Biochemist: What are we starting from?

Structural biologist: The target is a TPR repeat-containing protein from Scytonemataceae: MHKSFEEYEQFIEEYNKFLQDYARSSELITAMKTLQQQNPQASLLYQEAVQAHIDATNAYIKTVAMYKQLVLKWLLVAESCHKHR

The starting binder is an 82-residue minibinder: MSEMEEFIEKQEKIVDYQRELLKEIEKDVDIINDVFDELGDDSEYVEDFKEESKDIIEYLEDEIDEASKDIKRLKEIVEELQ

Predicted structure:
Amino acid sequence: MHKSFEEYEQFIEEYNKFLQDYARSSELITAMKTLQQQNPQASLLYQEAVQAHIDATNAYIKTVAMYKQLVLKWLLVAESCHKHR
Amino acid sequence: MSEMEEFIEKQEKIVDYQRELLKEIEKDVDIINDVFDELGDDSEYVEDFKEESKDIIEYLEDEIDEASKDIKRLKEIVEELQ
């Protein structure tokens, strides 16, 4: 239980890091769309926006994996308590 | 409502929020793909991005659904232990 709580705090920290990556990704994607409409020759911004999206998506994959493992651990502990009734 | 039941209800809300975030990521993929289509870019990089993005979204949907299912089972057990 104490270890599970520490892992939950780690998930929260990683989730906050993901949110920062996502905010940057969202800003660059919006800029990419706007720039496409105004200056279709701005290829460097497209690469930066796509890379920021990939980085944010990878951070999100990590946070979902951490959360799934936390939930499974909570469930296994609860099932153990249920069996000892 | 017990502290454990309140904690579980918070987890149900976290799963709901994760589903909404995945929808936002999917929408961002659509925006990127629309820009690629407007540029006429059908390079291997663009094809790989489209395929990988679809696979990742499906993977994340499955992972979030598994966590949601486990939270529902956890809720049942907590109610039975009281």

Its two helices lie along the target's helices, covering aromatic residues such as Tyr15, Tyr60, Tyr67 and Trp74. Every structure and outcome here is computed, not measured.

Biochemist: The first candidate swaps binder glutamate 24 to glutamine and isoleucine 31 to leucine. Glu24 grazes target Tyr22, and Ile31 touches Ile29 and Lys33.

Structural biologist: They are predicted to be neutral. Gln24 stays marginal, and Leu31 keeps only Ile29, so the Lys33 contact seems dispensable.

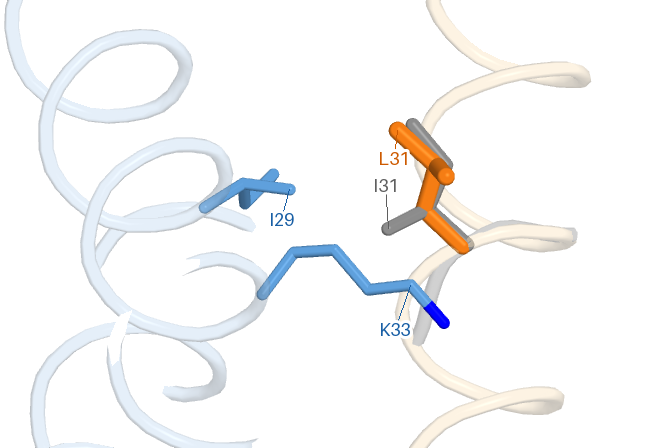
Isoleucine 31 to leucine beside Ile29 and Lys33, with the old side chain gray, the new orange and target residues blue. Only one of the repeated predictions is pictured each time, with dashes for its possible hydrogen bonds; the text counts only contacts that most of the models share.

Biochemist: What about valine 35 to alanine with glutamate 66 to aspartate? Val35 meets target Met32, Gln36 and Tyr46, while Glu66 pairs with Lys68.

Structural biologist: Predicted affinity holds steady. Ala35 loses Tyr46 but keeps Met32 and hydrogen-bonds to Gln36 through its backbone. Asp66, though shorter, preserves the salt bridge.

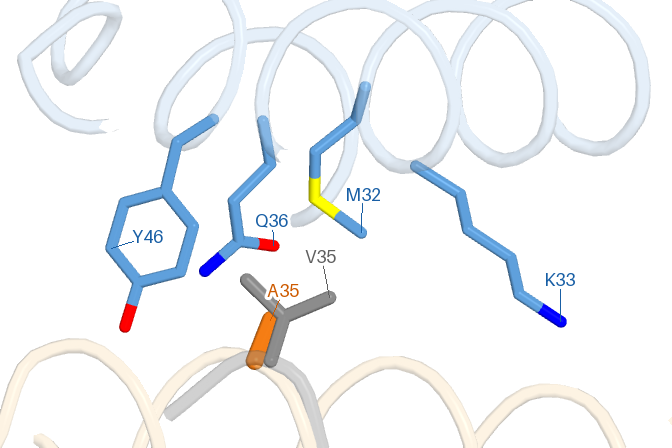
Valine 35 to alanine near target Met32, Gln36 and Tyr46.

Biochemist: And leucine 60 to glutamate with leucine 74 to arginine? The first contacts target Tyr60, Ile61 and Val64, the second Trp74 and Leu75.

Structural biologist: Predicted affinity falls sharply, and the binder can no longer be placed reliably. Burying charges against these nonpolar patches is probably costly, though either swap could be responsible.

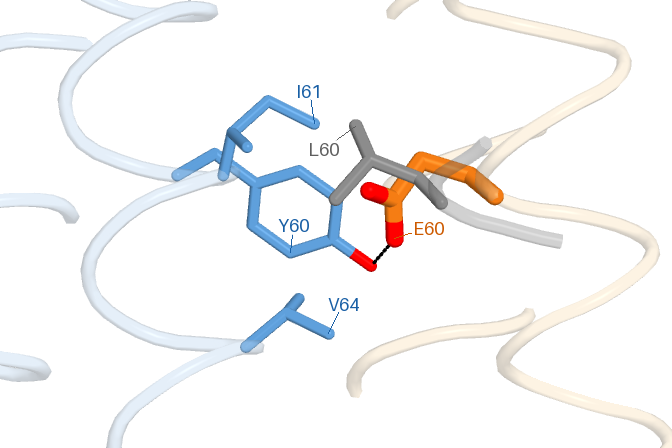
Leucine 60 to glutamate with target Tyr60, Ile61 and Val64.

Biochemist: Take leucine 21 to isoleucine and tyrosine 45 to leucine. Leu21 rests against target Tyr15, Phe18 and Tyr60; Tyr45 skims Val50 and Ile54.

Structural biologist: The pair is computed to be neutral. Ile21 keeps the same aromatic partners. Leu45 makes no lasting contact, but there was little to lose.

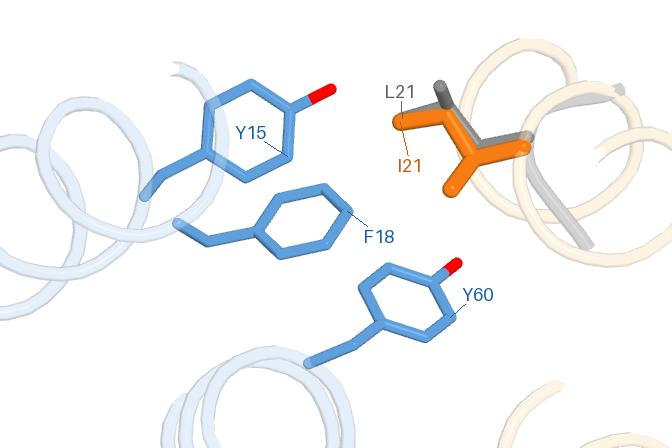
Leucine 21 to isoleucine among target Tyr15, Phe18 and Tyr60.

Biochemist: Suppose we swap glutamine 11 to tryptophan and tyrosine 45 to valine. Gln11 hydrogen-bonds to target Tyr8 and Tyr67 and touches Trp74, while Tyr45 is peripheral.

Structural biologist: That is predicted to weaken binding greatly. Trp11 lies against target Tyr8, Phe11, Tyr67, Leu70 and Val71 without the side-chain hydrogen bonds, and Val45 has no stable partner. The bulky ring may fit poorly, but its effect isn't isolated.

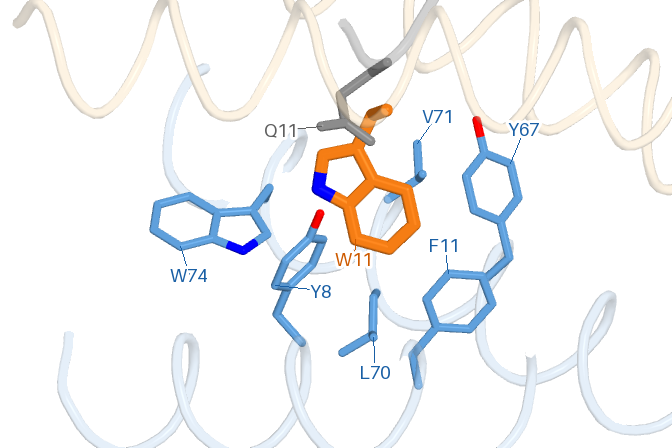
Glutamine 11 to tryptophan amid target Tyr8, Phe11, Tyr67 and Trp74.

Biochemist: How about phenylalanine 7 to tryptophan and isoleucine 71 to valine? Phe7 touches target Tyr8 and Trp74; Ile71 touches Tyr67 and Val71.

Structural biologist: Predicted affinity hardly moves. Trp7 retains Trp74, and the binder's new valine retains target Val71. That remaining hydrophobic contact apparently suffices.

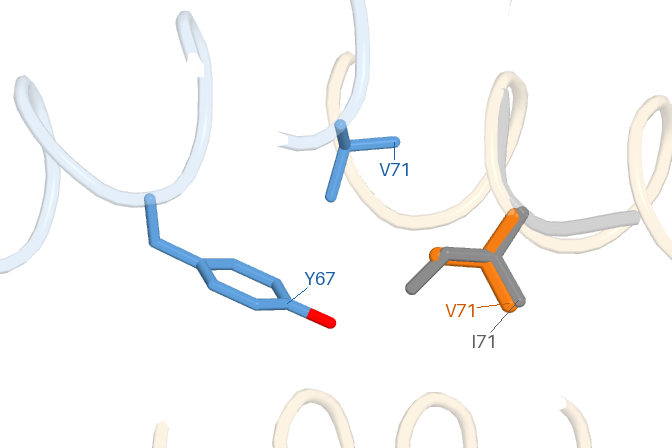
Isoleucine 71 to valine beside target Tyr67 and Val71.

Biochemist: Now valine 29 to methionine and valine 35 to methionine. Val29 brushes target His53, and Val35 sits against Met32, Gln36 and Tyr46.

Structural biologist: These are predicted to be neutral. Met29 reaches His53 and Met35 keeps valine's partners, while binder Phe36 loses Val50. Position 35 seems tolerant of size.

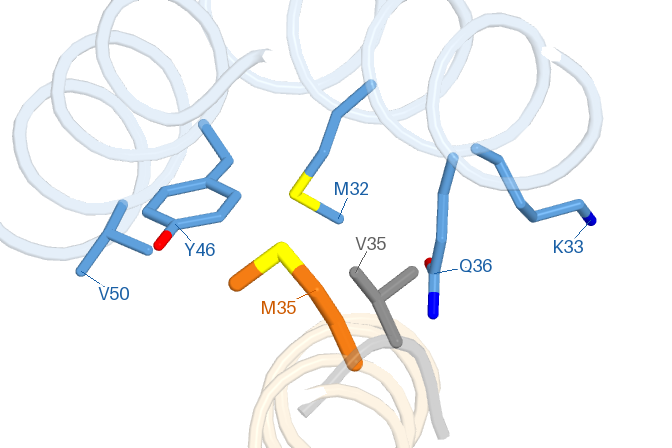
Valine 35 to methionine near target Met32, Gln36 and Tyr46.

Biochemist: And isoleucine 32 to valine with glutamate 80 to phenylalanine? Ile32 contacts target Ile29, Met32, Val50 and His53; Glu80 hydrogen-bonds to His82 and, through its backbone, Arg85.

Structural biologist: Computed binding is essentially unchanged. Val32 loses Val50 and His53, and Phe80 simply leans on His82. The contacts don't explain why those losses are tolerated.

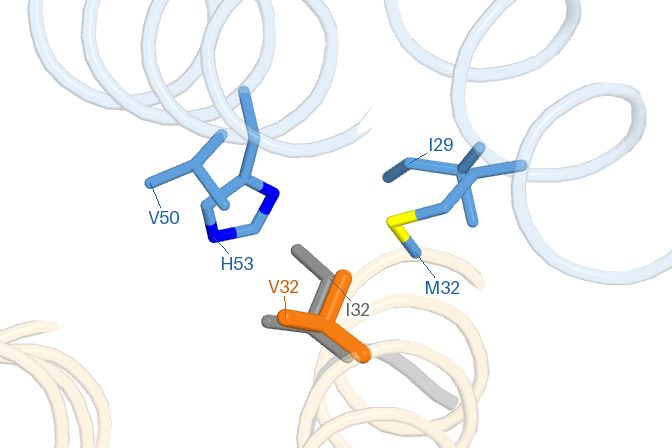
Isoleucine 32 to valine among target Ile29, Met32, Val50 and His53.

Biochemist: Consider valine 15 to alanine and tyrosine 17 to aspartate. They touch target Tyr67 and Tyr15, respectively.

Structural biologist: Predicted affinity rises, making this the working design. Both new residues make little contact, but binder Gln18 now packs against Tyr15 and Tyr60, and Ile25 against Phe18. Smaller side chains may let the helix settle differently.

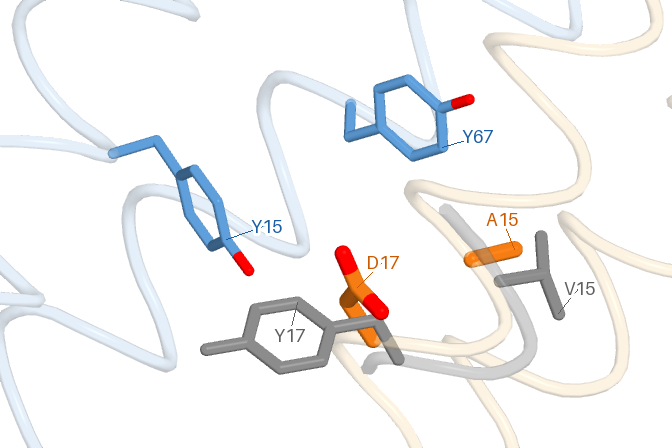
Tyrosine 17 to aspartate and valine 15 to alanine, with target Tyr15 and Tyr67.

Biochemist: On that design, what of leucine 21 to lysine and leucine 39 to arginine? Leu21 now meets target Tyr15, Phe18 and Tyr22; Leu39 meets Gln36 and Tyr46.

Structural biologist: Together they are predicted to strengthen binding, and both carry forward. Lys21 lies against Phe18, Leu19 and Tyr60, and Arg39 keeps leucine's partners. Binder Asp17 and Asp28 gain hydrogen bonds to Tyr15 and Tyr22. Long side chains can pack with their stems while leaving their charges exposed, which may suit these sites.

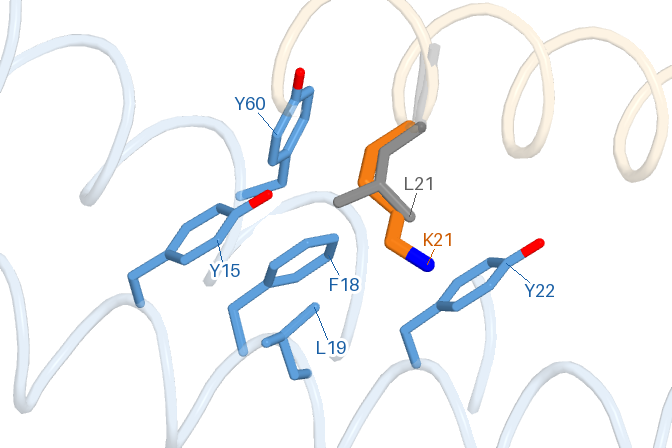
Leucine 21 to lysine near target Tyr15, Phe18, Leu19, Tyr22 and Tyr60.

Biochemist: What about glutamate 38 to proline with arginine 39 to leucine? Glu38 grazes target Gln36, and Arg39 contacts Gln36 and Tyr46.

Structural biologist: The combination is computed to be unfavorable, so we keep the working design. Pro38 remains marginal, Leu39 holds only Tyr46, and binder Asp17 loses its hydrogen bond. Proline may distort the helix, or arginine may be missed.

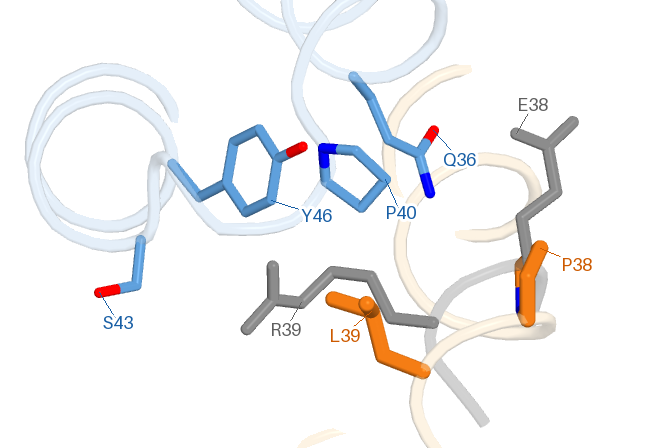
Arginine 39 to leucine and glutamate 38 to proline, near target Gln36 and Tyr46.

Biochemist: Then glutamine 18 to methionine and leucine 22 to tryptophan? Gln18 touches target Tyr15 and Tyr67, with a backbone hydrogen bond to Tyr60. Leu22 rests on Tyr60.

Structural biologist: Predicted affinity stays level. Met18 adds Phe11, Thr63 and Val64, whereas Trp22 scarcely reaches Tyr60. Gain and loss may cancel.

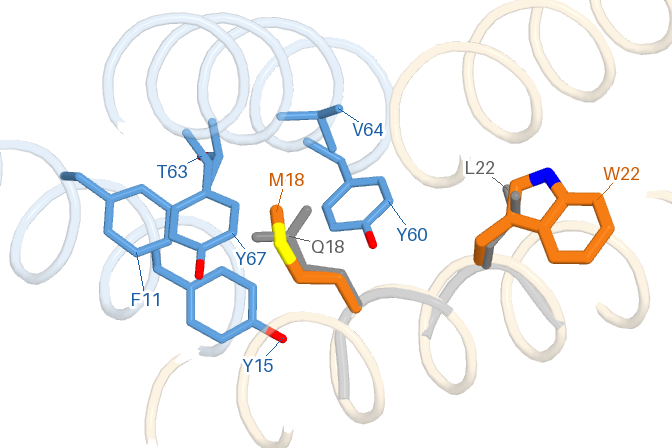
Glutamine 18 to methionine and leucine 22 to tryptophan, with target Phe11, Tyr15, Tyr60 and Tyr67.

Biochemist: And glutamine 11 to leucine with valine 35 to methionine? Gln11 bonds to target Tyr8 and Tyr67 and touches Trp74; Val35 contacts Met32, Gln36 and Tyr46.

Structural biologist: This candidate is predicted to be neutral. Met35 keeps those partners, and Leu11 retains Tyr8 packing and the backbone bond to Tyr67. Glutamine's side-chain bonds look dispensable, suggesting that size was tryptophan's problem.

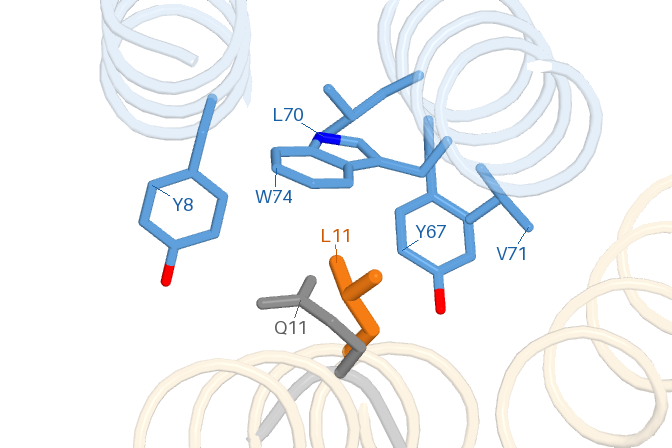
Glutamine 11 to leucine near target Tyr8, Tyr67 and Trp74.

Biochemist: Take glutamine 18 to leucine and aspartate 70 to leucine. Gln18 engages target Tyr15, Tyr60 and Tyr67, and Asp70 touches Leu75.

Structural biologist: Computed binding barely shifts. Leu18 adds packing on Tyr60, and binder Leu70 adds Val71 and Leu72. Binder Asp17 loses its hydrogen bond, perhaps offsetting the gains.

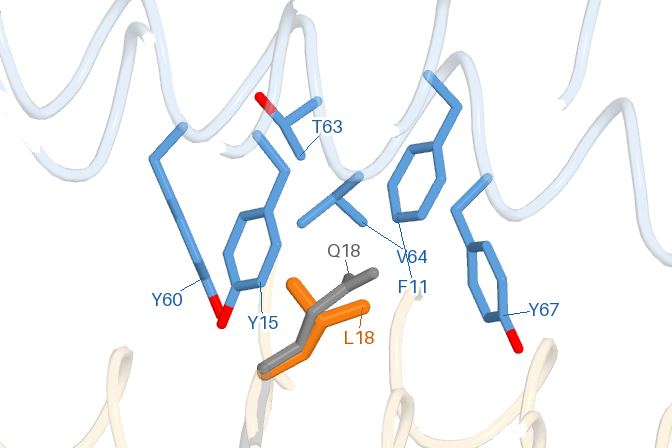
Glutamine 18 to leucine among target Tyr15, Tyr60 and Tyr67.

Biochemist: What about alanine 15 to valine and glutamate 24 to leucine? They only brush target Tyr67 and Tyr22, respectively.

Structural biologist: The pair is predicted to be beneficial and becomes the working design. Val15 remains marginal, but Leu24 packs against Tyr22, and binder Arg39 hydrogen-bonds to Ala42's backbone. Leucine plausibly covers the ring better than glutamate or glutamine, though it isn't tested alone.

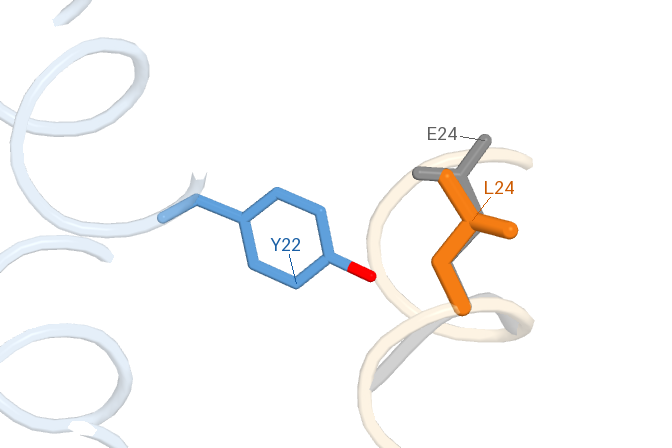
Glutamate 24 to leucine beside target Tyr22.

Biochemist: And leucine 22 to alanine with glutamate 38 to glutamine? Leu22 contacts target Tyr60, and Glu38 skims Gln36.

Structural biologist: Predicted affinity is about the same. Ala22 nearly loses Tyr60, while Gln38 settles against Gln36. As with tryptophan, position 22 seems forgiving.

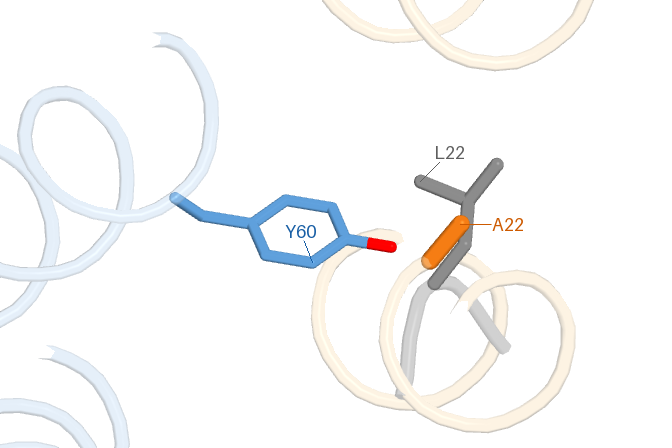
Leucine 22 to alanine beside target Tyr60.

Biochemist: How about valine 15 to methionine and aspartate 28 to phenylalanine? Val15 grazes target Tyr67; Asp28 hydrogen-bonds to Tyr22 and touches Ile29.

Structural biologist: They are predicted to be deleterious. Met15 packs on Tyr67 and Phe28 on Tyr22, Ser26 and Ile29, but the Tyr22 hydrogen bond disappears, as does binder Gln11's backbone bond to Tyr67. Extra packing may not repay those losses.

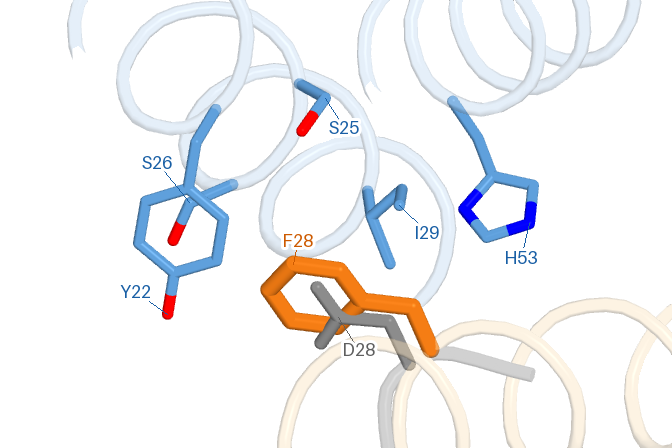
Aspartate 28 to phenylalanine near target Tyr22, Ser26 and Ile29.

Biochemist: Which design comes out best?

Structural biologist: The working design with Asp17, Lys21, Leu24 and Arg39, and Val15 restored. Its predicted binding is far stronger than the start's, with a confidently modelled interface: MSEMEEFIEKQEKIVDDQREKLKLIEKDVDIINDVFDERGDDSEYVEDFKEESKDIIEYLEDEIDEASKDIKRLKEIVEELQ

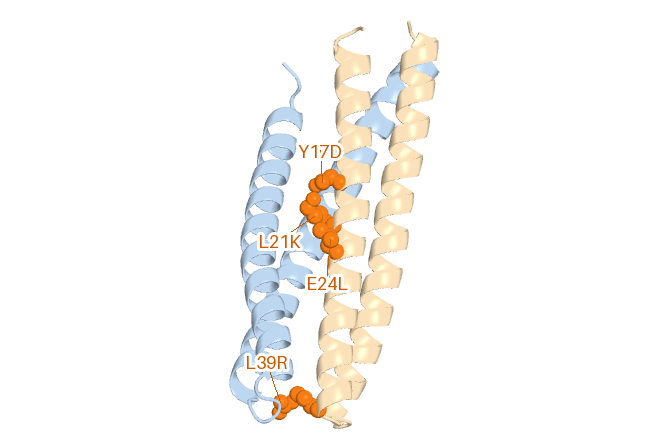
The final complex, with the target pale blue, the binder pale orange and side chains that differ from the start as orange spheres.

Biochemist: So what does this target want?

Structural biologist: The predictions favor a hydrophobic second helix, with binder Leu60 against target Tyr60, Ile61 and Val64, and Leu74 against Trp74 and Leu75. Alongside, acidic residues at 63 and 66 pair with target Lys68.

On the first helix, they favor aspartates at 17 and 28 to bond with target Tyr15 and Tyr22, leucine at 24 to cover Tyr22, and a medium-sized residue at 11. Long basic side chains suit 21, near target Phe18, and 39, which reaches the Pro40 and Ala42 backbone. Binder positions 18, 22 and 35 tolerate variety.

Because swaps come in pairs, individual blame is uncertain, but the predictions argue against charges at 60 and 74, bulky rings at 11 and 28, and proline at 38. More contact alone does not reliably raise predicted affinity.